The starting design is a 92-residue helical minibinder that lays its first helix along an M15 family metallopeptidase from an unclassified Cryobacterium. All structures here are computed, and each reported effect rests on a model's assessment of the predicted interface rather than on measurement.

The target sequence, possibly one domain of the protein, is: MGASKAATKMLATYQAETGRRMQSQSAYRSYATQVSVYNASVRIRGVAATDKIIARPGTSEHQTGWAIDVSALPSNCSLSTCFANTHQGKWLSANAWRFGFLLRYPANKVAVTGYSFEPWHYRFVGPYLTTEMRRTGFTTLEEFFRLPAAPSY

The starting binder sequence is: SSSRFRAIRRLAVELMEAAVQIAGGEESPEDYVALLRILYSEALRDAGLSSDYEDEFEKIIDEAVEGKDLRSVLDKLRRLFLRMLERVAASA

Here is the predicted structure of the unmutated complex.
């Protein structure tokens, strides 16, 4: 299941289970990444074949949707650390794994990830990986993959 | 150079994640592989690293696509990225 379908299912399941709503405020690949992917495919297989499978840069909801920023409906604590205390933020922290979404930058792991707490920011990594991380107790990909900690400033 | 370190470290996470998804039978492994090759090449250029790292990466990804043992693929990827991180840290 791709990231877009998984996000749609997660948002719908939240509403079905709770009667409340949340939305993906952005689902996003960088423009630079899309340019690179498209041009490399064109070089390998030509424009016609590429257009069947990869959107042209700047034209697409099909840019990589590997990350989403989630917000509450009605709006509350959008893109702010207080989102963690909303009903939506709490439900996501307990349930996003069911849909292959990982809280990418948790609060207690800044030294590991190198990024501040972002309770709205979920990354699609697939349900196999989120299930294994839950079983092993690791909350960051860096720890799960045994990578060195980010350097401090 | 700490931004370069973090960029390569983030790429390592993405590539190891993709290897797990390929082994799990993702619908379109070709799309993942194409994306990862592009991201990897960009990271090498941004870090000023040798194209020899591209050759090594390509061999490891071929093993993942062929269904080689996932632990072996992840260990090889980890070792490759540790060398890249050491090189970037040393050049800072």
């Amino acid at each position: 299941m791709g990231a877009s379908k998984a996000a749609t299912k997660m948002l719908a399941t939240y509403q079905a289970e709770t009667g409340r709503r949340m939305q993906s405020q952005s689902a996003y690949r960088s423009y630079a990444t899309q340019v690179s992917v498209y041009n490399a495919s064109v070089r390998i297989r030509g424009v016609a074949a590429t257009d069947k499978i990869i959107a042209r840069p700047g034209t697409s909801e099909h840019q990589t949707g590997w990350a989403i920023d989630v917000s509450a409906l009605p709006s509350n604590c959008s893109l702010s650390t207080c989102f963690a205390n909303t009903h939506q933020g709490k439900w996501l922290s307990a349930n996003a794994w069911r849909f292959g979404f990982l809280l990418r930058y948790p609060a207690n792991k800044v030294a590991v990830t190198g990024y501040s707490f972002e309770p709205w920011h979920y990354r699609f990594v697939g349900p196999y990986l989120t299930t294994e991380m839950r079983r092993t107790g690791f909350t960051t990909l860096e720890e799960f993959f045994r990578l060195p900690a980010a350097p401090s400033y | 150079s700490s931004s370069r370190f973090r960029a390569i470290r983030r790429l390592a996470v993405e590539l190891m994640e993709a290897a797990v998804q390929i082994a799990g039978g993702e619908e379109s492994p070709e799309d993942y592989v194409a994306l990862l090759r592009i991201l990897y090449s960009e990271a090498l250029r941004d870090a000023g690293l040798s194209s020899d790292y591209e050759d090594e990466f390509e061999k490891i990804i071929d093993e993942a696509v062929e269904g080689k043992d996932l632990r072996s693929v992840l260990d090889k990827l980890r070792r490759l990225f540790l060398r890249m991180l050491e090189r970037v840290a040393a050049s800072a």

On helix 1, binder A12, V13, M16 and V20 cover a largely nonpolar patch around target L141, F145 and L147. Binder R9 hydrogen-bonds to the backbone of target V112 and P148, while binder E14 and E17 form salt bridges with target R123. Helix 2 rests against target V37 and A40, and helix 4 against target R146 and P148. Each mutant is made from, and compared with, the best design so far, called the reference.

The first mutant carries G24K, replacing a helix 1 glycine that has no stable contact with the target. Predicted affinity after G24K stands far above that of the reference. The lysine lies against target Y128, probably because its long aliphatic stem can cover an aromatic ring that glycine cannot reach. G24K is carried forward.

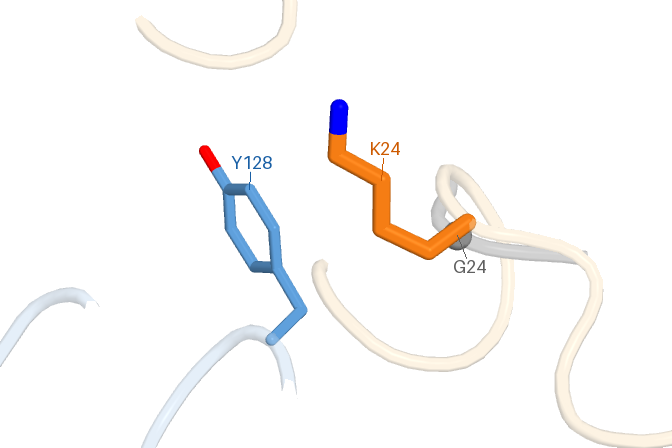
G24K beside target Y128, with the old side chain in gray, the new one in orange and target residues in blue. Here and below, any dashes link polar atoms that lie close in one sampled model; a bond that most other predictions lack is treated as absent in the text.

V13I enlarges a helix 1 valine that sits against target L141 and E142. The binder carrying it roughly matches the reference in predicted binding. Isoleucine keeps these neighbors and adds target L147, suggesting that the site has room for an extra carbon but gains little from it. Valine stays.

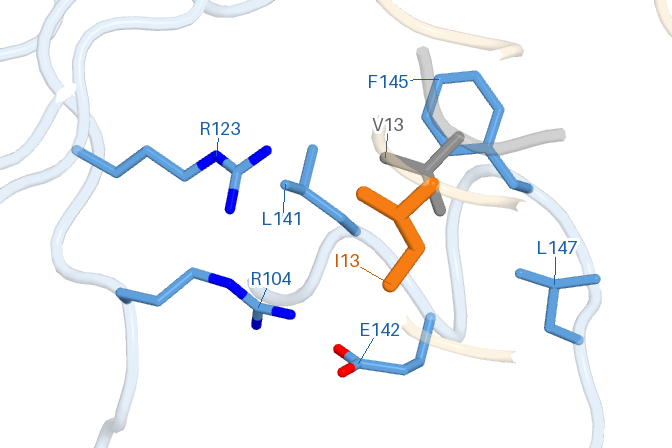
V13I among target L141, E142, F145 and L147.

E17F replaces a helix 1 glutamate that pairs with target R123 and touches target V125 and F145. This mutant is expected to gain affinity. The ring settles among target W66, R123, V125 and L129, a mostly hydrophobic setting in which burying a nonpolar group plausibly outweighs the lost salt bridge. Binder R9 also gains a salt bridge to target E142 and a hydrogen bond to the backbone of target T113. E17F joins the reference.

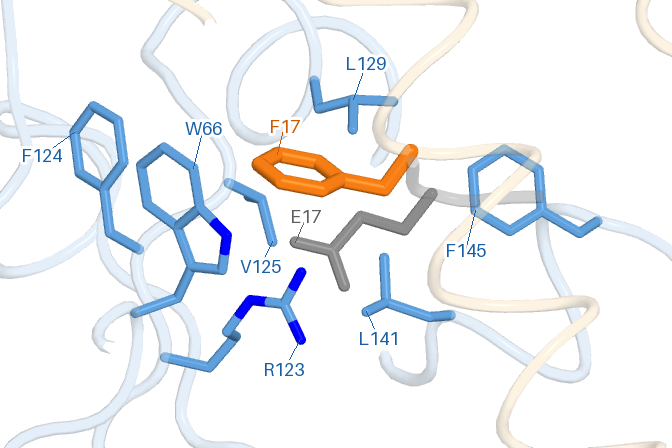
E17F with target W66, R123, V125 and L129.

In E14S+E26R+L39I, the helix 1 glutamate being replaced bridges to target R123 while lying near the like-charged target E61. Binder E26, in a loop, only grazes target G126 to Y128, as binder L39 on helix 2 does target G58. The computed affinity of this mutant trails far behind that of the reference. Binder S14 scarcely reaches target R123, R26 brushes target M1, and I39 meets target Y31 and G58. Binder R10 also loses its salt bridge to target E61. The broken ion pairs are a likely cause, although no mutation is isolated.

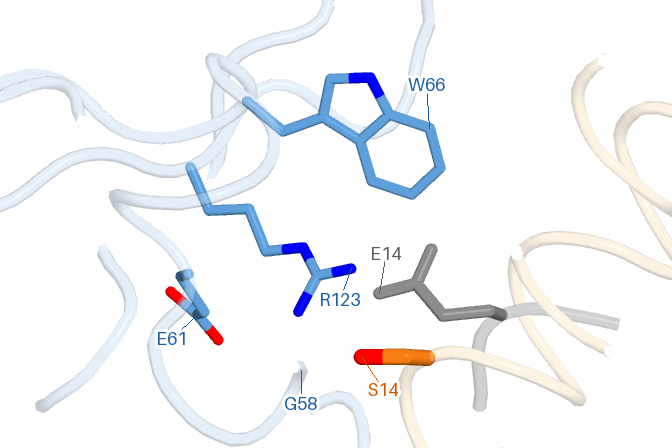
E14S near target G58, E61 and R123.

R6D+R9Q+L85I alters helices 1 and 4. Binder R6 hydrogen-bonds to target G114, P151 and Y153; R9 ties the backbone of target V112, T113 and P148 and pairs with target E142; and L85 leans on target P148. With these mutations in place, the target is predicted to be engaged far worse than by the reference. The binder shifts, D6 finds no lasting partner, Q9 touches only target A149, and I85 is nearly out of contact. Loss of the arginine network may explain this, but the individual effects cannot be separated.

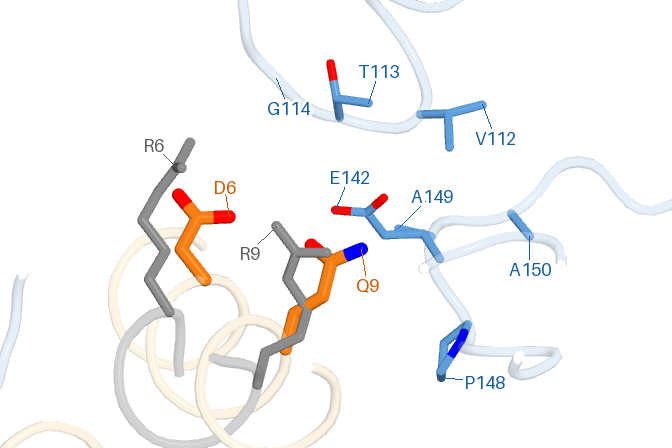
R9Q and R6D with target V112, T113, G114, E142 and P148.

F17Y adds a hydroxyl to the binder ring lodged among target W66, R123, V125 and L129. With F17Y, the binder likely ranks below the reference in modelled affinity. Tyrosine exchanges the contact with target R123 for one with F145, and several distant contacts rearrange. A hydroxyl may be costly to desolvate in these nonpolar surroundings, and phenylalanine is retained.

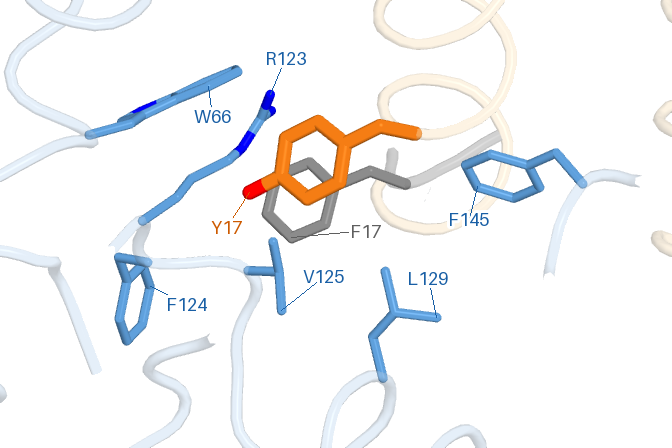
F17Y among target W66, V125, L129 and F145.

L70I changes a helix 4 leucine with no persistent target contact. Predicted affinity after L70I stands below that of the reference. Isoleucine just brushes target Y128, while binder S3 loses its hold on target R56 and binder R6 its hydrogen bond to target Y153. The local contacts do not explain the decline.

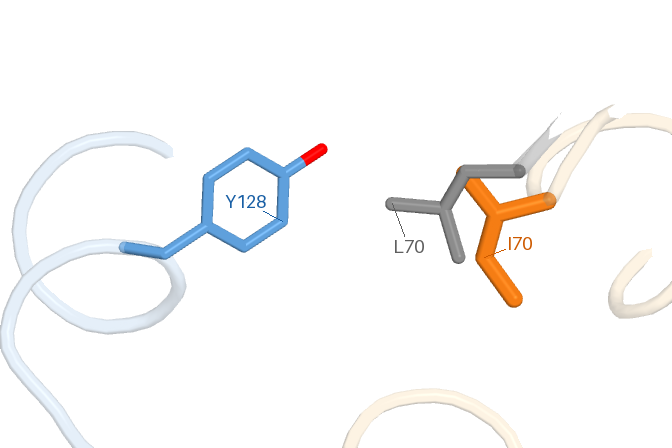
L70I near target Y128.

F17I substitutes a branched aliphatic side chain for the ring that contacts target W66, R123, V125 and L129. The resulting binder is computed to match the reference, which remains unchanged. Isoleucine fits against target V125, L141 and F145. Given the poorer showing of glutamate and tyrosine, position 17 appears to need a nonpolar side chain more than an aromatic one.

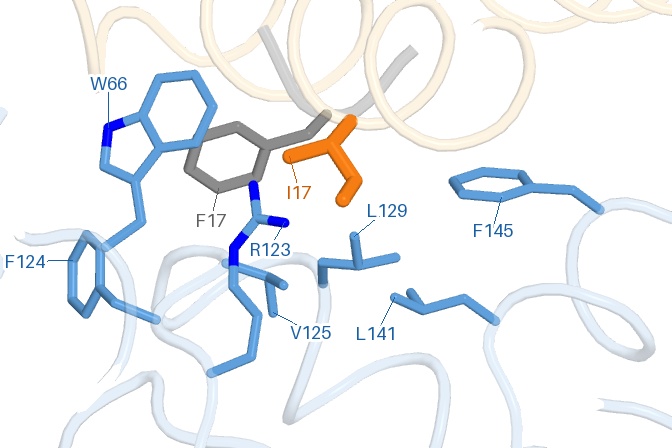
F17I with target W66, V125, L141 and F145.

F5N+R9L+Y32K replaces the binder phenylalanine on target P148 and P151, the arginine linking target E142 with nearby backbone, and a helix 2 tyrosine on target T64 and W66. This mutant is expected to lose affinity. Binder N5 keeps only target P151, L9 keeps only target P148, and K32 has no regular partner. Leucine cannot reproduce the polar bonds of arginine, though the loss of aromatic packing could matter as well.

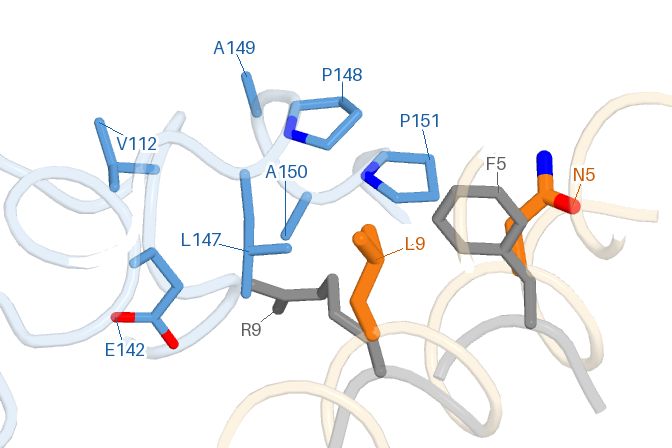
R9L and F5N beside target V112, E142, P148 and P151.

E14R+K24R+E27R puts arginine in place of the binder's partners for target R123 and Y128, and of a loop glutamate bonded to the backbone of target G2. The modelled affinity it confers falls far short of that of the reference. Binder R14 turns to target G58 and T59, R24 stays on target Y128, and R27 meets target W66. Replacing the salt bridge to target R123 with a positive charge is a plausible cause, but is not tested alone.

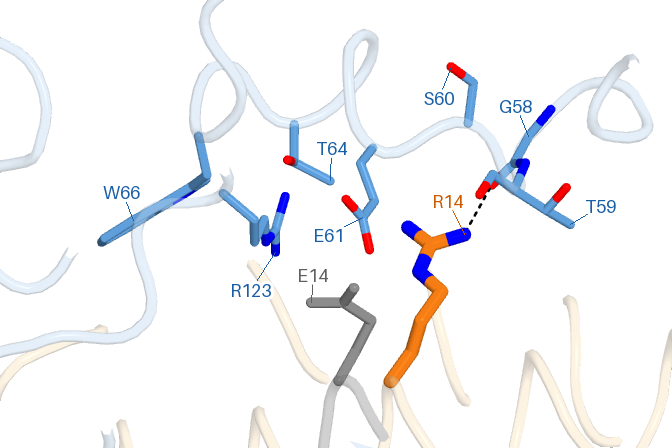
E14R with target G58, T59, E61 and R123.

R10Y replaces a helix 1 arginine that pairs with target E61 and hydrogen-bonds to target Y105 and the T59 backbone, despite lying near target R104 and R123. With R10Y in place, predicted engagement of the target is worse than for the reference. Tyrosine makes no sustained contact, which suggests that the arginine's polar bonds are worth more than any relief from neighboring positive charges.

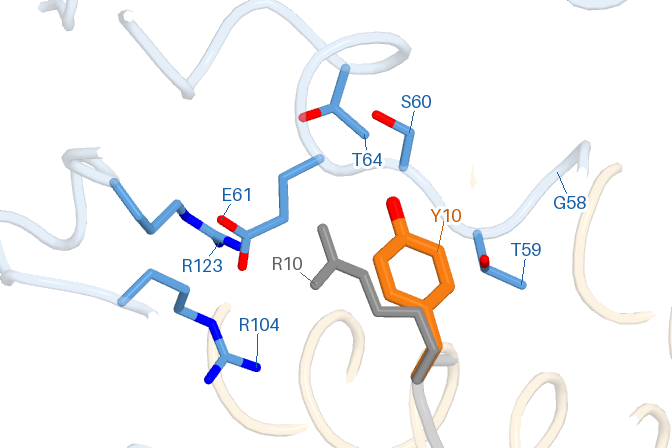
R10Y near target T59, E61, R104 and R123.

F5W+R6L+Q21F lies wholly on helix 1, where F5 rests on target P148 and P151, R6 bonds to target G114, P151 and Y153, and Q21 hardly reaches target V125. With these mutations, the binder likely ranks above the reference in computed affinity. Binder W5 spans target P148, A150 and P151, L6 touches target A150, and F21 lies against target W66 and F124. The added nonpolar packing seems to more than repay the lost hydrogen bonds, although the credit belongs to the set. All three mutations enter the reference.

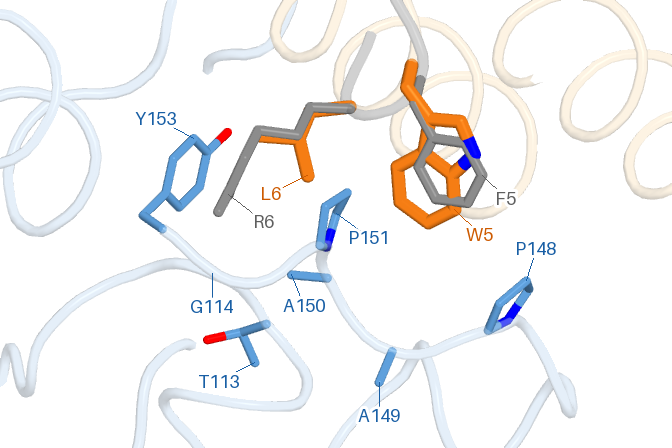
R6L and F5W with target G114, P148, A150, P151 and Y153.

R10W+E14D+L74F changes the arginine bonded to target T59, E61 and Y105, the glutamate paired with target R123, and a helix 4 leucine that skims target F145. Predicted affinity afterward stands far below that of the reference. Binder W10 makes only glancing contact with target Y105, whereas D14 preserves the salt bridge and F74 rests on target F145. Removal of binder R10 is the likeliest cause, in line with R10Y, though the other mutations may deepen the loss.

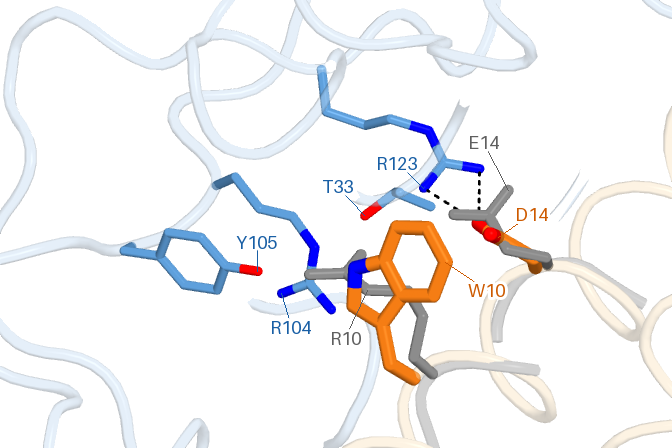
R10W and E14D near target R104, Y105 and R123, with the old binder superposed on the new pose.

S2F+S3W+Y32K replaces two helix 1 serines lacking stable contacts, together with the tyrosine on target T64 and W66. The binder carrying this set is predicted to underperform the reference. Binder F2 reaches target P151 and Y153, and W3 reaches target R56, but K32 retains only target W66 and L6 leaves target A150. Both mutants containing Y32K fare poorly, which hints that the tyrosine is useful without establishing it.

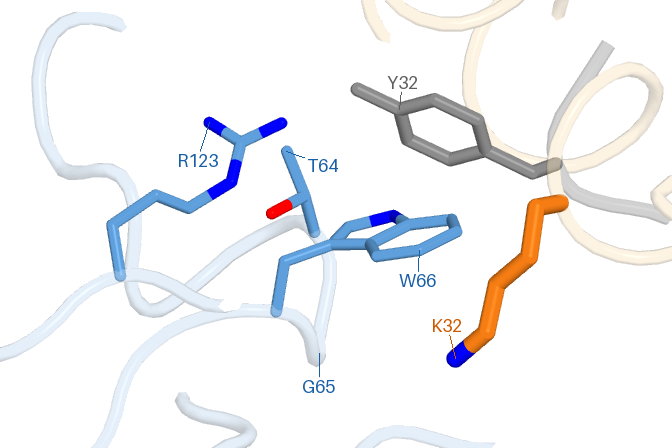
Y32K beside target T64, G65 and W66.

R78A shortens a helix 4 arginine that lies against target R146 despite their shared charge. This mutant is expected to lose affinity. Alanine only skirts target F145, R146 and L147; binder L74 now touches target F145, and binder R71 comes close to target R146. The mutation may therefore sacrifice useful packing without ridding the site of repulsion.

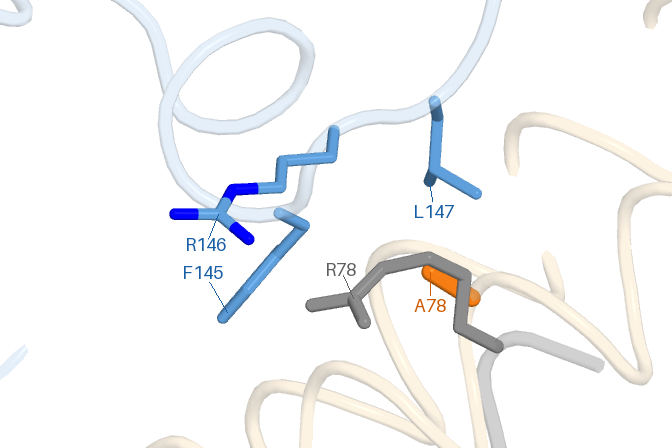
R78A opposite target F145, R146 and L147.

M16Q introduces an amide where a helix 1 methionine covers target F145 and L147. The computed affinity it confers about equals that of the reference. Glutamine still touches target F145, so a polar side chain of similar length can apparently supply enough of the packing. Methionine is kept.

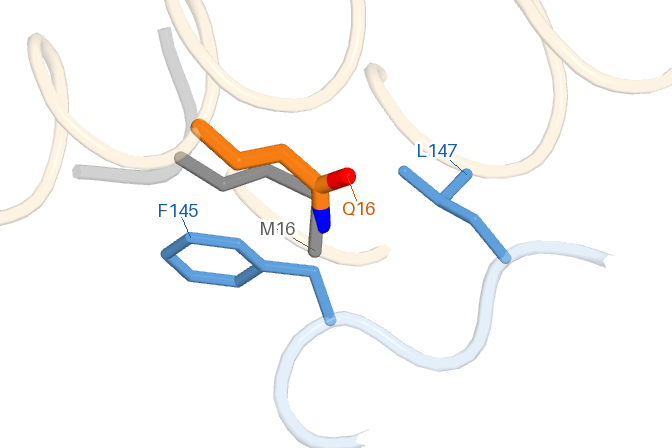
M16Q against target F145 and L147.

A7V enlarges a helix 1 alanine in marginal contact with target T59. With A7V in place, the target is predicted to be engaged about as well as by the reference. Valine's contact is just as marginal, consistent with a position at the rim of the interface, and the mutation is not adopted.

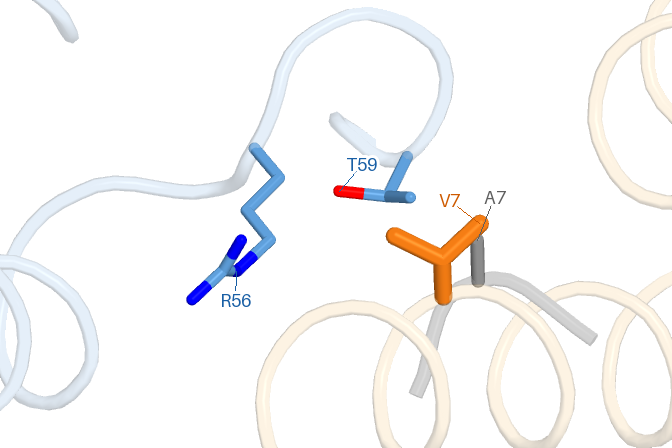
A7V near target R56 and T59.

The best design overall is thus F5W+R6L+E17F+Q21F+G24K. Its interface is modelled with confidence, and its predicted binding is far better than that of the starting design.

Its sequence is: SSSRWLAIRRLAVELMFAAVFIAKGEESPEDYVALLRILYSEALRDAGLSSDYEDEFEKIIDEAVEGKDLRSVLDKLRRLFLRMLERVAASA

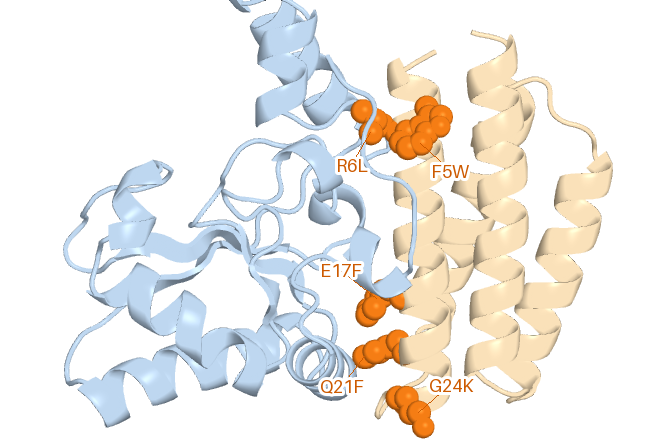
The final complex, with the target in pale blue, the binder in pale orange and side chains that differ from the start as orange spheres.

For this target, the predictions favor a helix that combines charged anchors with an extended nonpolar face. The anchors are binder R9, for target E142 and the backbone of V112, T113 and P148; binder R10, for target T59, E61 and Y105; and binder E14, for target R123. Every mutant that replaces one of them is predicted to bind worse, although only R10 is tested alone. Further along the helix, the clearest preferences are a nonpolar side chain, phenylalanine or isoleucine, at binder position 17 beside target V125, and a long one such as lysine at position 24 to reach target Y128. Binder W5 and L6 on the target's P148 to P151 loop, with binder F21 on target W66 and F124, are favored as a group.

Beyond helix 1, the predictions support keeping binder R78 and L70, and more tentatively Y32, while the modest changes tried at binder positions 7, 13 and 16 are neutral. They argue against glutamate or tyrosine at position 17, an aromatic ring at position 10, and trading the charged anchors for additional contacts at the periphery.